The target is a Clp R domain-containing protein from Coprobacillaceae.

Target sequence: MLTAFDEKAQKAIVIAESIAFDLGHSSVGSEHLLLSLLKIKDCPFSKILKTYHVDDEMIYEDVVRLFGEKDIQPFYMEYSEVVKKILEDAMSMSEAKKESKVSLNTLSIAMLLQKEV

Starting nanobody, numbered sequentially along the chain: DVQLQASGGGSVQAGGSLRLSCVASQNVSDFFSMGWYRQVPGSQRERVALIFGKRINYAGSVEGRFTISRDNAKNSIYLQMNNLKPEDSAVYYCRALYEDVYWGQGTQVTVSS

Every structure and binding effect described here is computed, not measured.

Step 1 changes the binder's Phe32 to Gln, Asn57 to Lys, Arg95 to Phe and Leu97 to Asn. On the target, Phe32 rests on Ile15 and Lys39, Asn57 grazes Glu69, Leu97 covers Ile15 and Ser18, and Arg95 contacts Ser18 and Phe21 while forming a salt bridge with Asp22. Modeling suggests a large loss of affinity, so the starting design remains the template, the best design so far. No reliable pose emerges, but removing the charge that pairs with the target's Asp22 is a plausible cause.

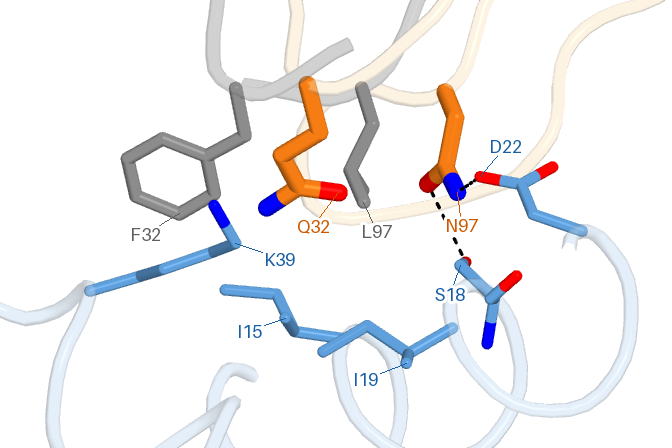
Leu97 to Asn and Phe32 to Gln, with old side chains gray, new ones orange, and target residues including Ile15, Ser18 and Lys39 blue. The close-ups each come from a single predicted structure, whose polar contacts are dashed; the discussion ignores those that don't recur across predictions.

Step 2 changes Arg55 to Leu, Arg95 to Asn, Tyr98 to Phe and Asp100 to Asn. Arg55 lies against the target's Tyr60 and Arg95 pairs with its Asp22, while Tyr98 and Asp100 skim its Ile15 and Val14. Predicted affinity is severely compromised. Again the pose is uncertain. Both steps remove Arg95, which casts suspicion on that loss without isolating it.

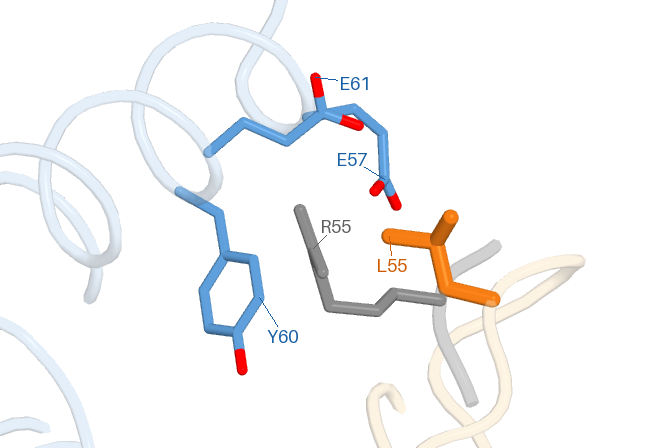
Arg55 to Leu, overlaid on the template's pose, near target Tyr60 and Glu61.

Step 3 changes Phe32 to Met, over the target's Ile15 and Lys39, and Ala59 to Ile, against its Asp71. The variant is predicted to perform worse than the template. Both new residues keep those contacts, but the binder's Glu46 and Gly60 lose their hold on the target's Asp71. The bulkier, branched isoleucine may displace this target loop.

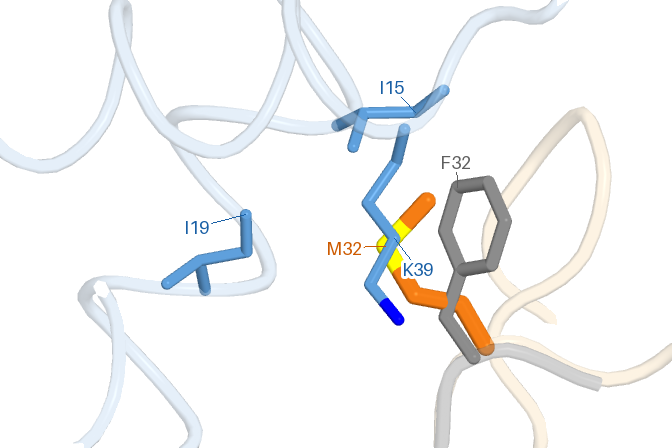
Phe32 to Met beside target Ile15, Ile19 and Lys39.

Step 4 pairs Phe32 to Met with Leu97 to Tyr, replacing two residues that share the target's Ile15. The resulting binder is expected to grip about as firmly as the template. The old contacts survive, and Tyr97 also reaches the target's Ile19 and hydrogen-bonds to its Asp22, for no net benefit. Met32 seems tolerable, which points to Ile59 as the liability in step 3.

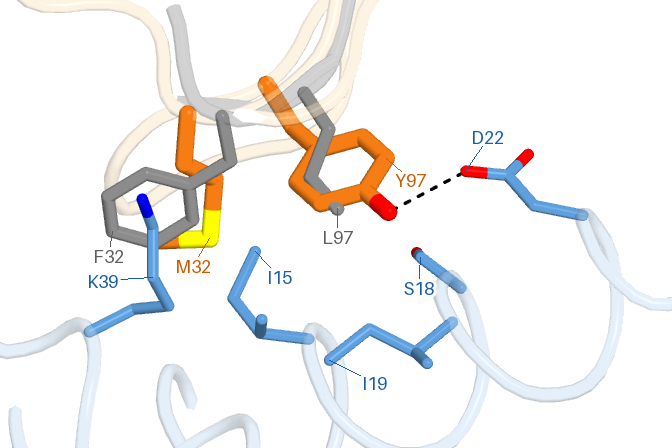
Leu97 to Tyr and Phe32 to Met near target Ile15, Ile19 and Asp22.

Step 5 changes Arg55 to His, at the target's Tyr60, and Val101 to Leu, in faint contact with its Val14 and Ser18. In the model, this variant falls behind the template. His55 keeps the target's Tyr60 and adds its Glu57 and Glu61, while Leu101 only brushes its Ser18. Histidine is mostly neutral and may suit this acidic patch less well than arginine.

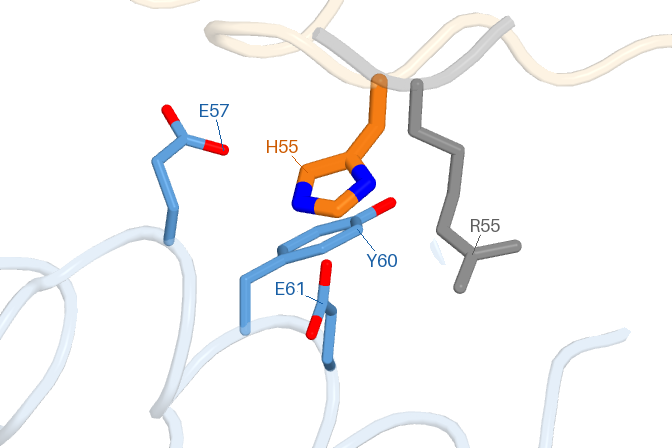
Arg55 to His among target Glu57, Tyr60 and Glu61.

Step 6 changes Gly53 to Asn and Leu97 to Ser. Gly53 hardly reaches the target's Glu57, and Leu97 covers its Ile15 and Ser18. Binding is predicted to improve, and this variant becomes the template. Asn53 lies against the target's Glu57 and hydrogen-bonds to its Lys39 and Asp56, while Ser97 hydrogen-bonds to its Ser18. An amide both donates and accepts hydrogen bonds, which probably suits a site of mixed charge, though either substitution could supply the gain.

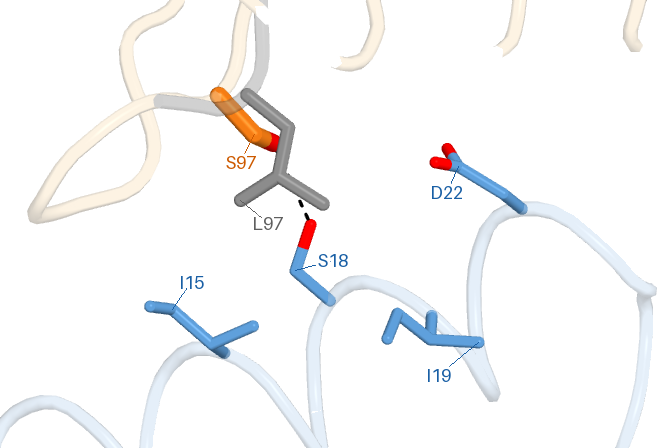
Leu97 to Ser beside target Ile15 and Ser18.

Step 7 changes Phe52 to Met, Arg55 to Phe, Asn57 to Ile and Arg95 to Ser. On the target, Phe52 touches Ile19, Lys39 and Tyr60, Asn57 grazes Glu69, and Arg55 and Arg95 pair with Glu61 and Asp22. Modeling suggests that affinity drops sharply. Phe55 and Ile57 find packing partners, but Met52 and Ser95 make little contact, both salt bridges vanish, and the binder's Tyr37 loses its hydrogen bond to the target's Asp22. Nonpolar contact apparently cannot replace this polar network.

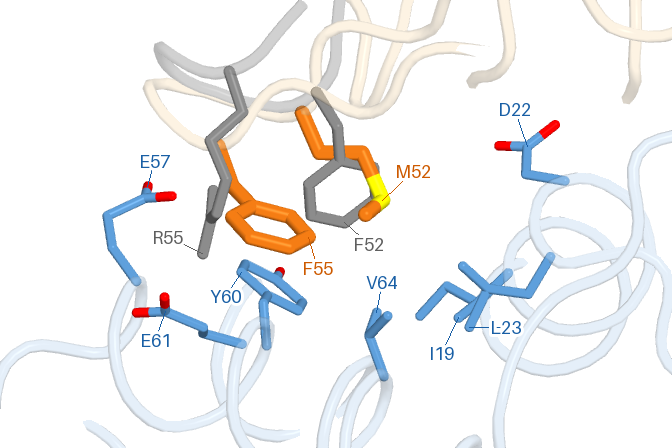
Arg55 to Phe and Phe52 to Met near target Leu23, Tyr60, Glu61 and Val64.

Step 8 changes Phe32 to Trp, over the target's Ile15 and Lys39, and Arg95 to Lys, at its Ser18, Phe21 and Asp22. Predicted affinity is improved, and both substitutions enter the template. The larger Trp32 ring extends to the target's Ile19, plausibly burying more nonpolar surface. Lys95 gives up the target's Phe21 but still bonds to its Ser18 and Asp22, suggesting that positive charge matters more here than arginine's shape.

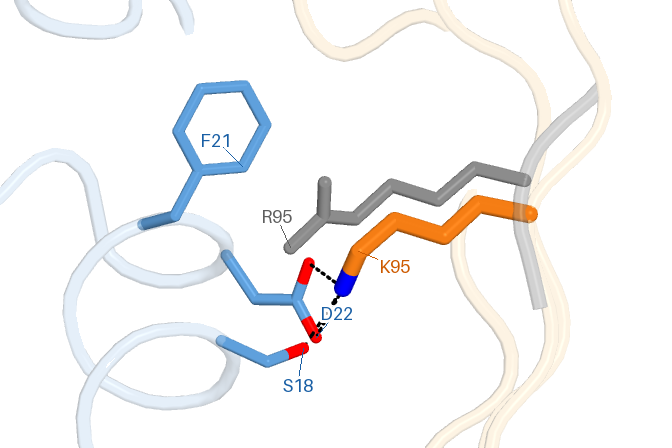
Arg95 to Lys facing target Ser18, Phe21 and Asp22.

Step 9 changes Leu50 to Ile, Asn53 to Ser, Tyr98 to Phe and Asp100 to Tyr. On the target, Leu50 touches Asp22, Asn53 links Lys39 and Asp56, Tyr98 skims Ile15, and Asp100 meets Lys11. The variant is computed to perform far worse than the template. Ser53 trades both hydrogen bonds for one to the target's Glu57, while the other three keep their partners. Serine may be too short to span the site, and Tyr100 offers the target's Lys11 no opposite charge.

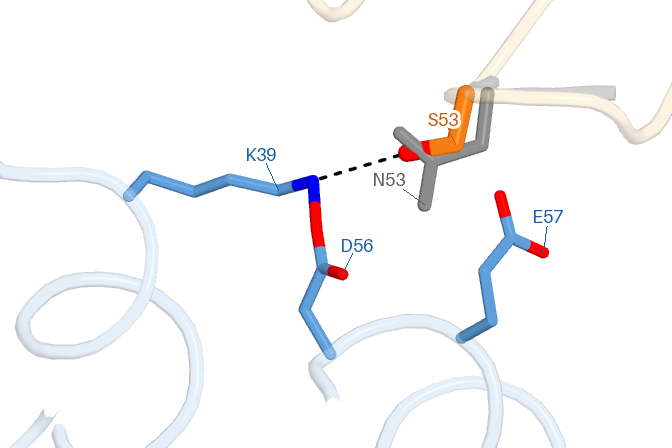
Asn53 to Ser near target Lys39, Asp56 and Glu57.

Step 10 changes Phe52 to Val, against the target's Lys39 and Tyr60, and Arg55 to Lys, against its Tyr60 and Glu61. The modeled grip is about as firm as the template's, and neither substitution is kept. Val52 still touches the target's Tyr60 and Lys55 preserves the salt bridge to its Glu61, which may be all these positions need.

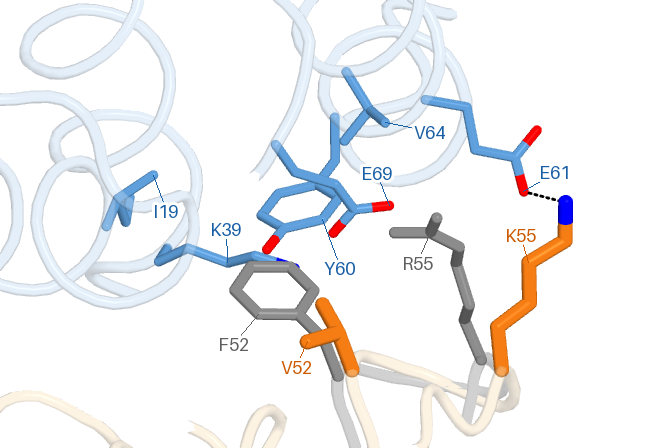
Arg55 to Lys and Phe52 to Val around target Lys39, Tyr60 and Glu61.

Step 11 changes Trp32 to Ser, Ser33 to Arg, Phe52 to Met and Lys54 to Asn. On the target, Trp32 covers Ile15, Ile19 and Lys39, Ser33 hydrogen-bonds to Asp22, Phe52 meets Lys39 and Tyr60, and Lys54 grazes Glu57. Predicted binding deteriorates greatly. Arg33 pairs with the target's Asp22, Met52 keeps its Tyr60 and Asn54 bonds to its Glu57, but Ser32 is left nearly out of contact. The new polar bonds probably cannot repay the loss of the ring.

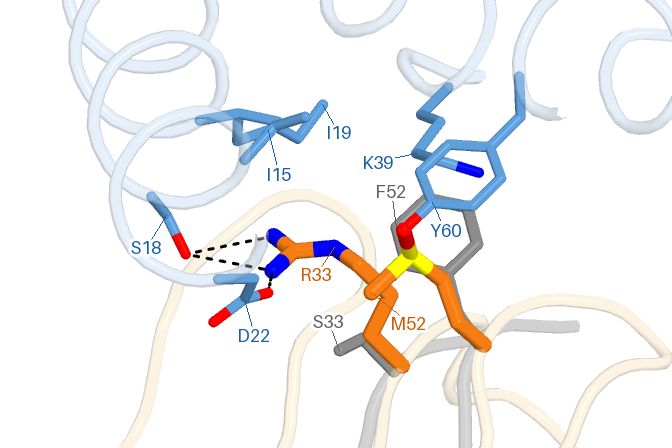
Phe52 to Met and Ser33 to Arg near target Ser18, Asp22 and Tyr60.

Step 12 changes Lys95 to Arg, at the target's Ser18 and Asp22, and Glu99 to Phe, loosely beside its Lys11 and Ile15. Modeling suggests that the binder loses affinity. Arg95 regains the target's Phe21 and Phe99 leans on its Lys11, but Asp100 leaves that lysine and Arg55 loses its salt bridge. Lysine may be preferable at 95, or removing an acid near the target's Lys11 may be costly.

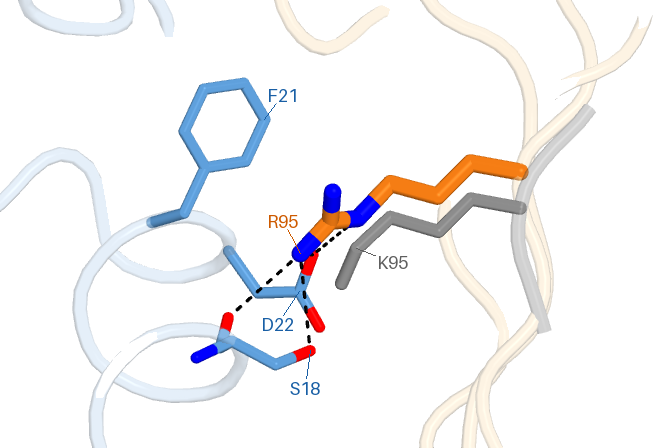
Lys95 to Arg facing target Ser18, Phe21 and Asp22.

Step 13 repeats Phe52 to Val and Arg55 to Lys, around the target's Tyr60, and adds Asn57 to Thr and Ser97 to Met, where the old residues only brush its Glu69 and Ser18. The variant is predicted to outperform the template, and all four substitutions carry forward. Val52 and Lys55 behave as in step 10, Thr57 stays peripheral, and Met97 settles on the target's Ser18. Lys95 and Glu99 also gain hydrogen bonds to the target's backbone at Ser18 and Lys41. Since the first pair alone is neutral, the gain likely depends on the added pair, with the contacts pointing to Met97.

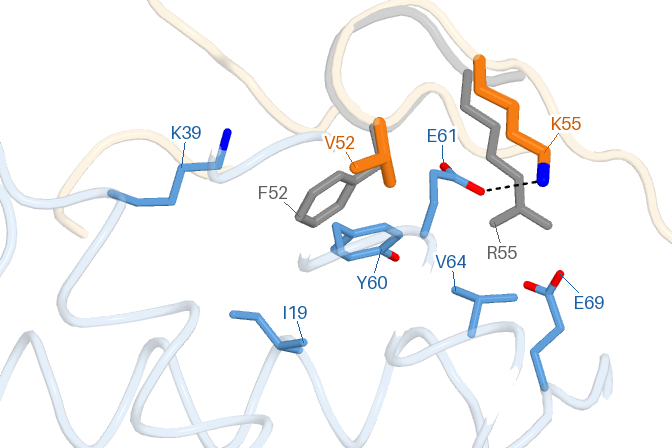
Arg55 to Lys and Phe52 to Val near target Tyr60, Glu61 and Glu69.

Step 14 changes Trp32 to Glu, Val52 to Phe, Tyr98 to Glu and Glu99 to Met. On the target, Trp32 covers Ile19 and Lys39, Val52 touches Tyr60, Tyr98 skims Ile15 and Lys41, and Glu99 bonds to the Lys41 backbone. This binder is expected to grip far less firmly than the template. Glu32 pairs with the target's Lys39, Phe52 spreads onto its Ile19 and Lys39, Met99 shifts to its Lys11, and Glu98 stays marginal. As in step 11, a polar residue seems a poor exchange for tryptophan.

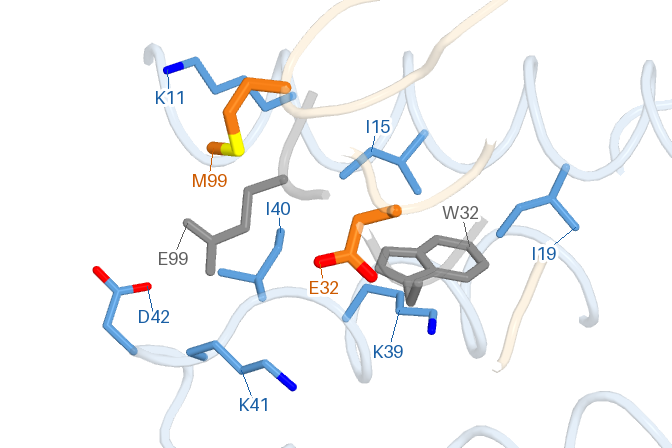
Glu99 to Met and Trp32 to Glu near target Lys11, Ile19, Lys39 and Lys41.

Step 15 changes Val52 to Ile, on the target's Tyr60, and Lys55 to Glu, at the salt bridge with its Glu61. In the model, the variant fares worse than the template. Ile52 keeps the same contact, whereas Glu55 puts a negative charge beside the target's Glu61, making repulsion the likeliest explanation.

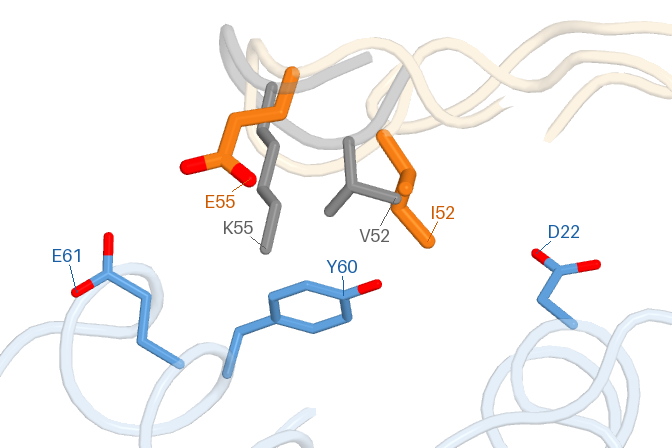
Val52 to Ile and Lys55 to Glu beside target Tyr60 and Glu61.

Step 16 changes Asn53 to Asp and Thr57 to Ser. Asn53 hydrogen-bonds to the target's Lys39 and touches its Glu57, while Thr57 grazes its Glu69. Predicted binding persists about unchanged, and the template stays. Ser57 makes no lasting contact. Asp53 forms a salt bridge with the target's Lys39 but sits near its Asp56 and Glu57, so attraction and repulsion may cancel.

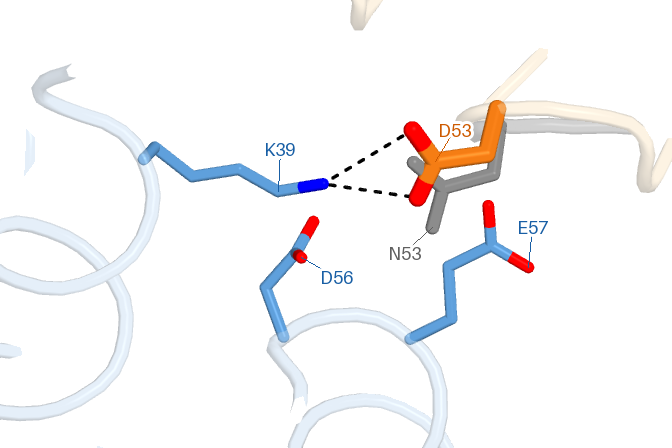
Asn53 to Asp among target Lys39, Asp56 and Glu57.

Step 17 changes Val52 to Phe, on the target's Tyr60, and Met97 to Leu, on its Ser18. Modeling suggests a large loss of affinity. Phe52 keeps its partner, Leu97 moves to the target's Ile15, and Trp32 and Glu99 lose the target's Ile19 and Lys41. Branched leucine may fit less well than flexible methionine, but both new residues occur in earlier templates, and the contacts do not explain so large a drop.

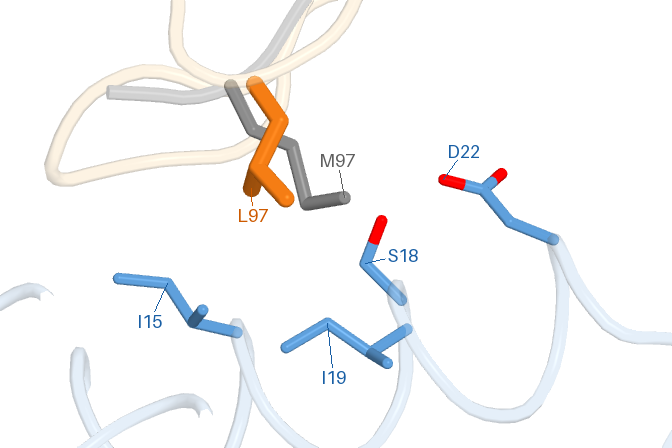
Met97 to Leu near target Ile15, Ser18 and Ile19.

The best design comes from step 13 and is predicted to bind far better than the start. It carries Phe32 to Trp, Phe52 to Val, Gly53 to Asn, Arg55 to Lys, Asn57 to Thr, Arg95 to Lys and Leu97 to Met.

Final sequence: DVQLQASGGGSVQAGGSLRLSCVASQNVSDFWSMGWYRQVPGSQRERVALIVNKKITYAGSVEGRFTISRDNAKNSIYLQMNNLKPEDSAVYYCKAMYEDVYWGQGTQVTVSS

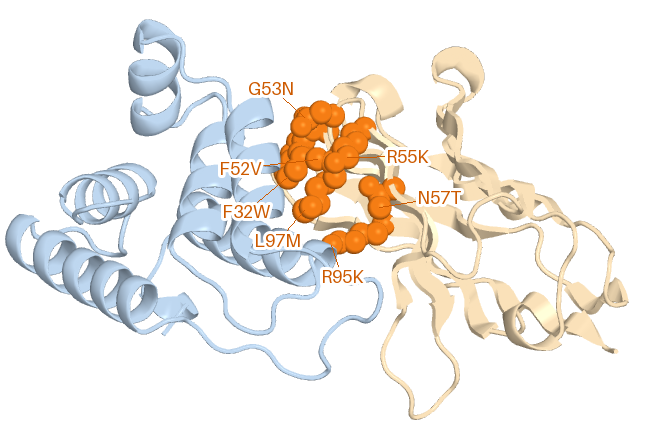
The final complex, with the target pale blue, the binder pale orange and side chains that differ from the start as orange spheres.

The predictions favor positive charges at binder positions 95 and 55, facing the target's Asp22 and Glu61, and a large nonpolar side chain at 32, over its Ile19 and Lys39. They also favor asparagine or aspartate at 53 to reach that lysine, and methionine at 97 against the target's Ser18, while valine suffices at 52. Because the substitutions come in groups, each preference is an inference.

The unchanged framework supplies much of the remaining interface: Tyr37 and Trp103 meet the target's Phe21, and residues 44 to 47 and Gly60 hold its loop from Glu69 to Phe75. The predictions argue against a neutral residue at binder position 95, a small or acidic one at 32, an acid at 55, and extra bulk at 59 beside that loop.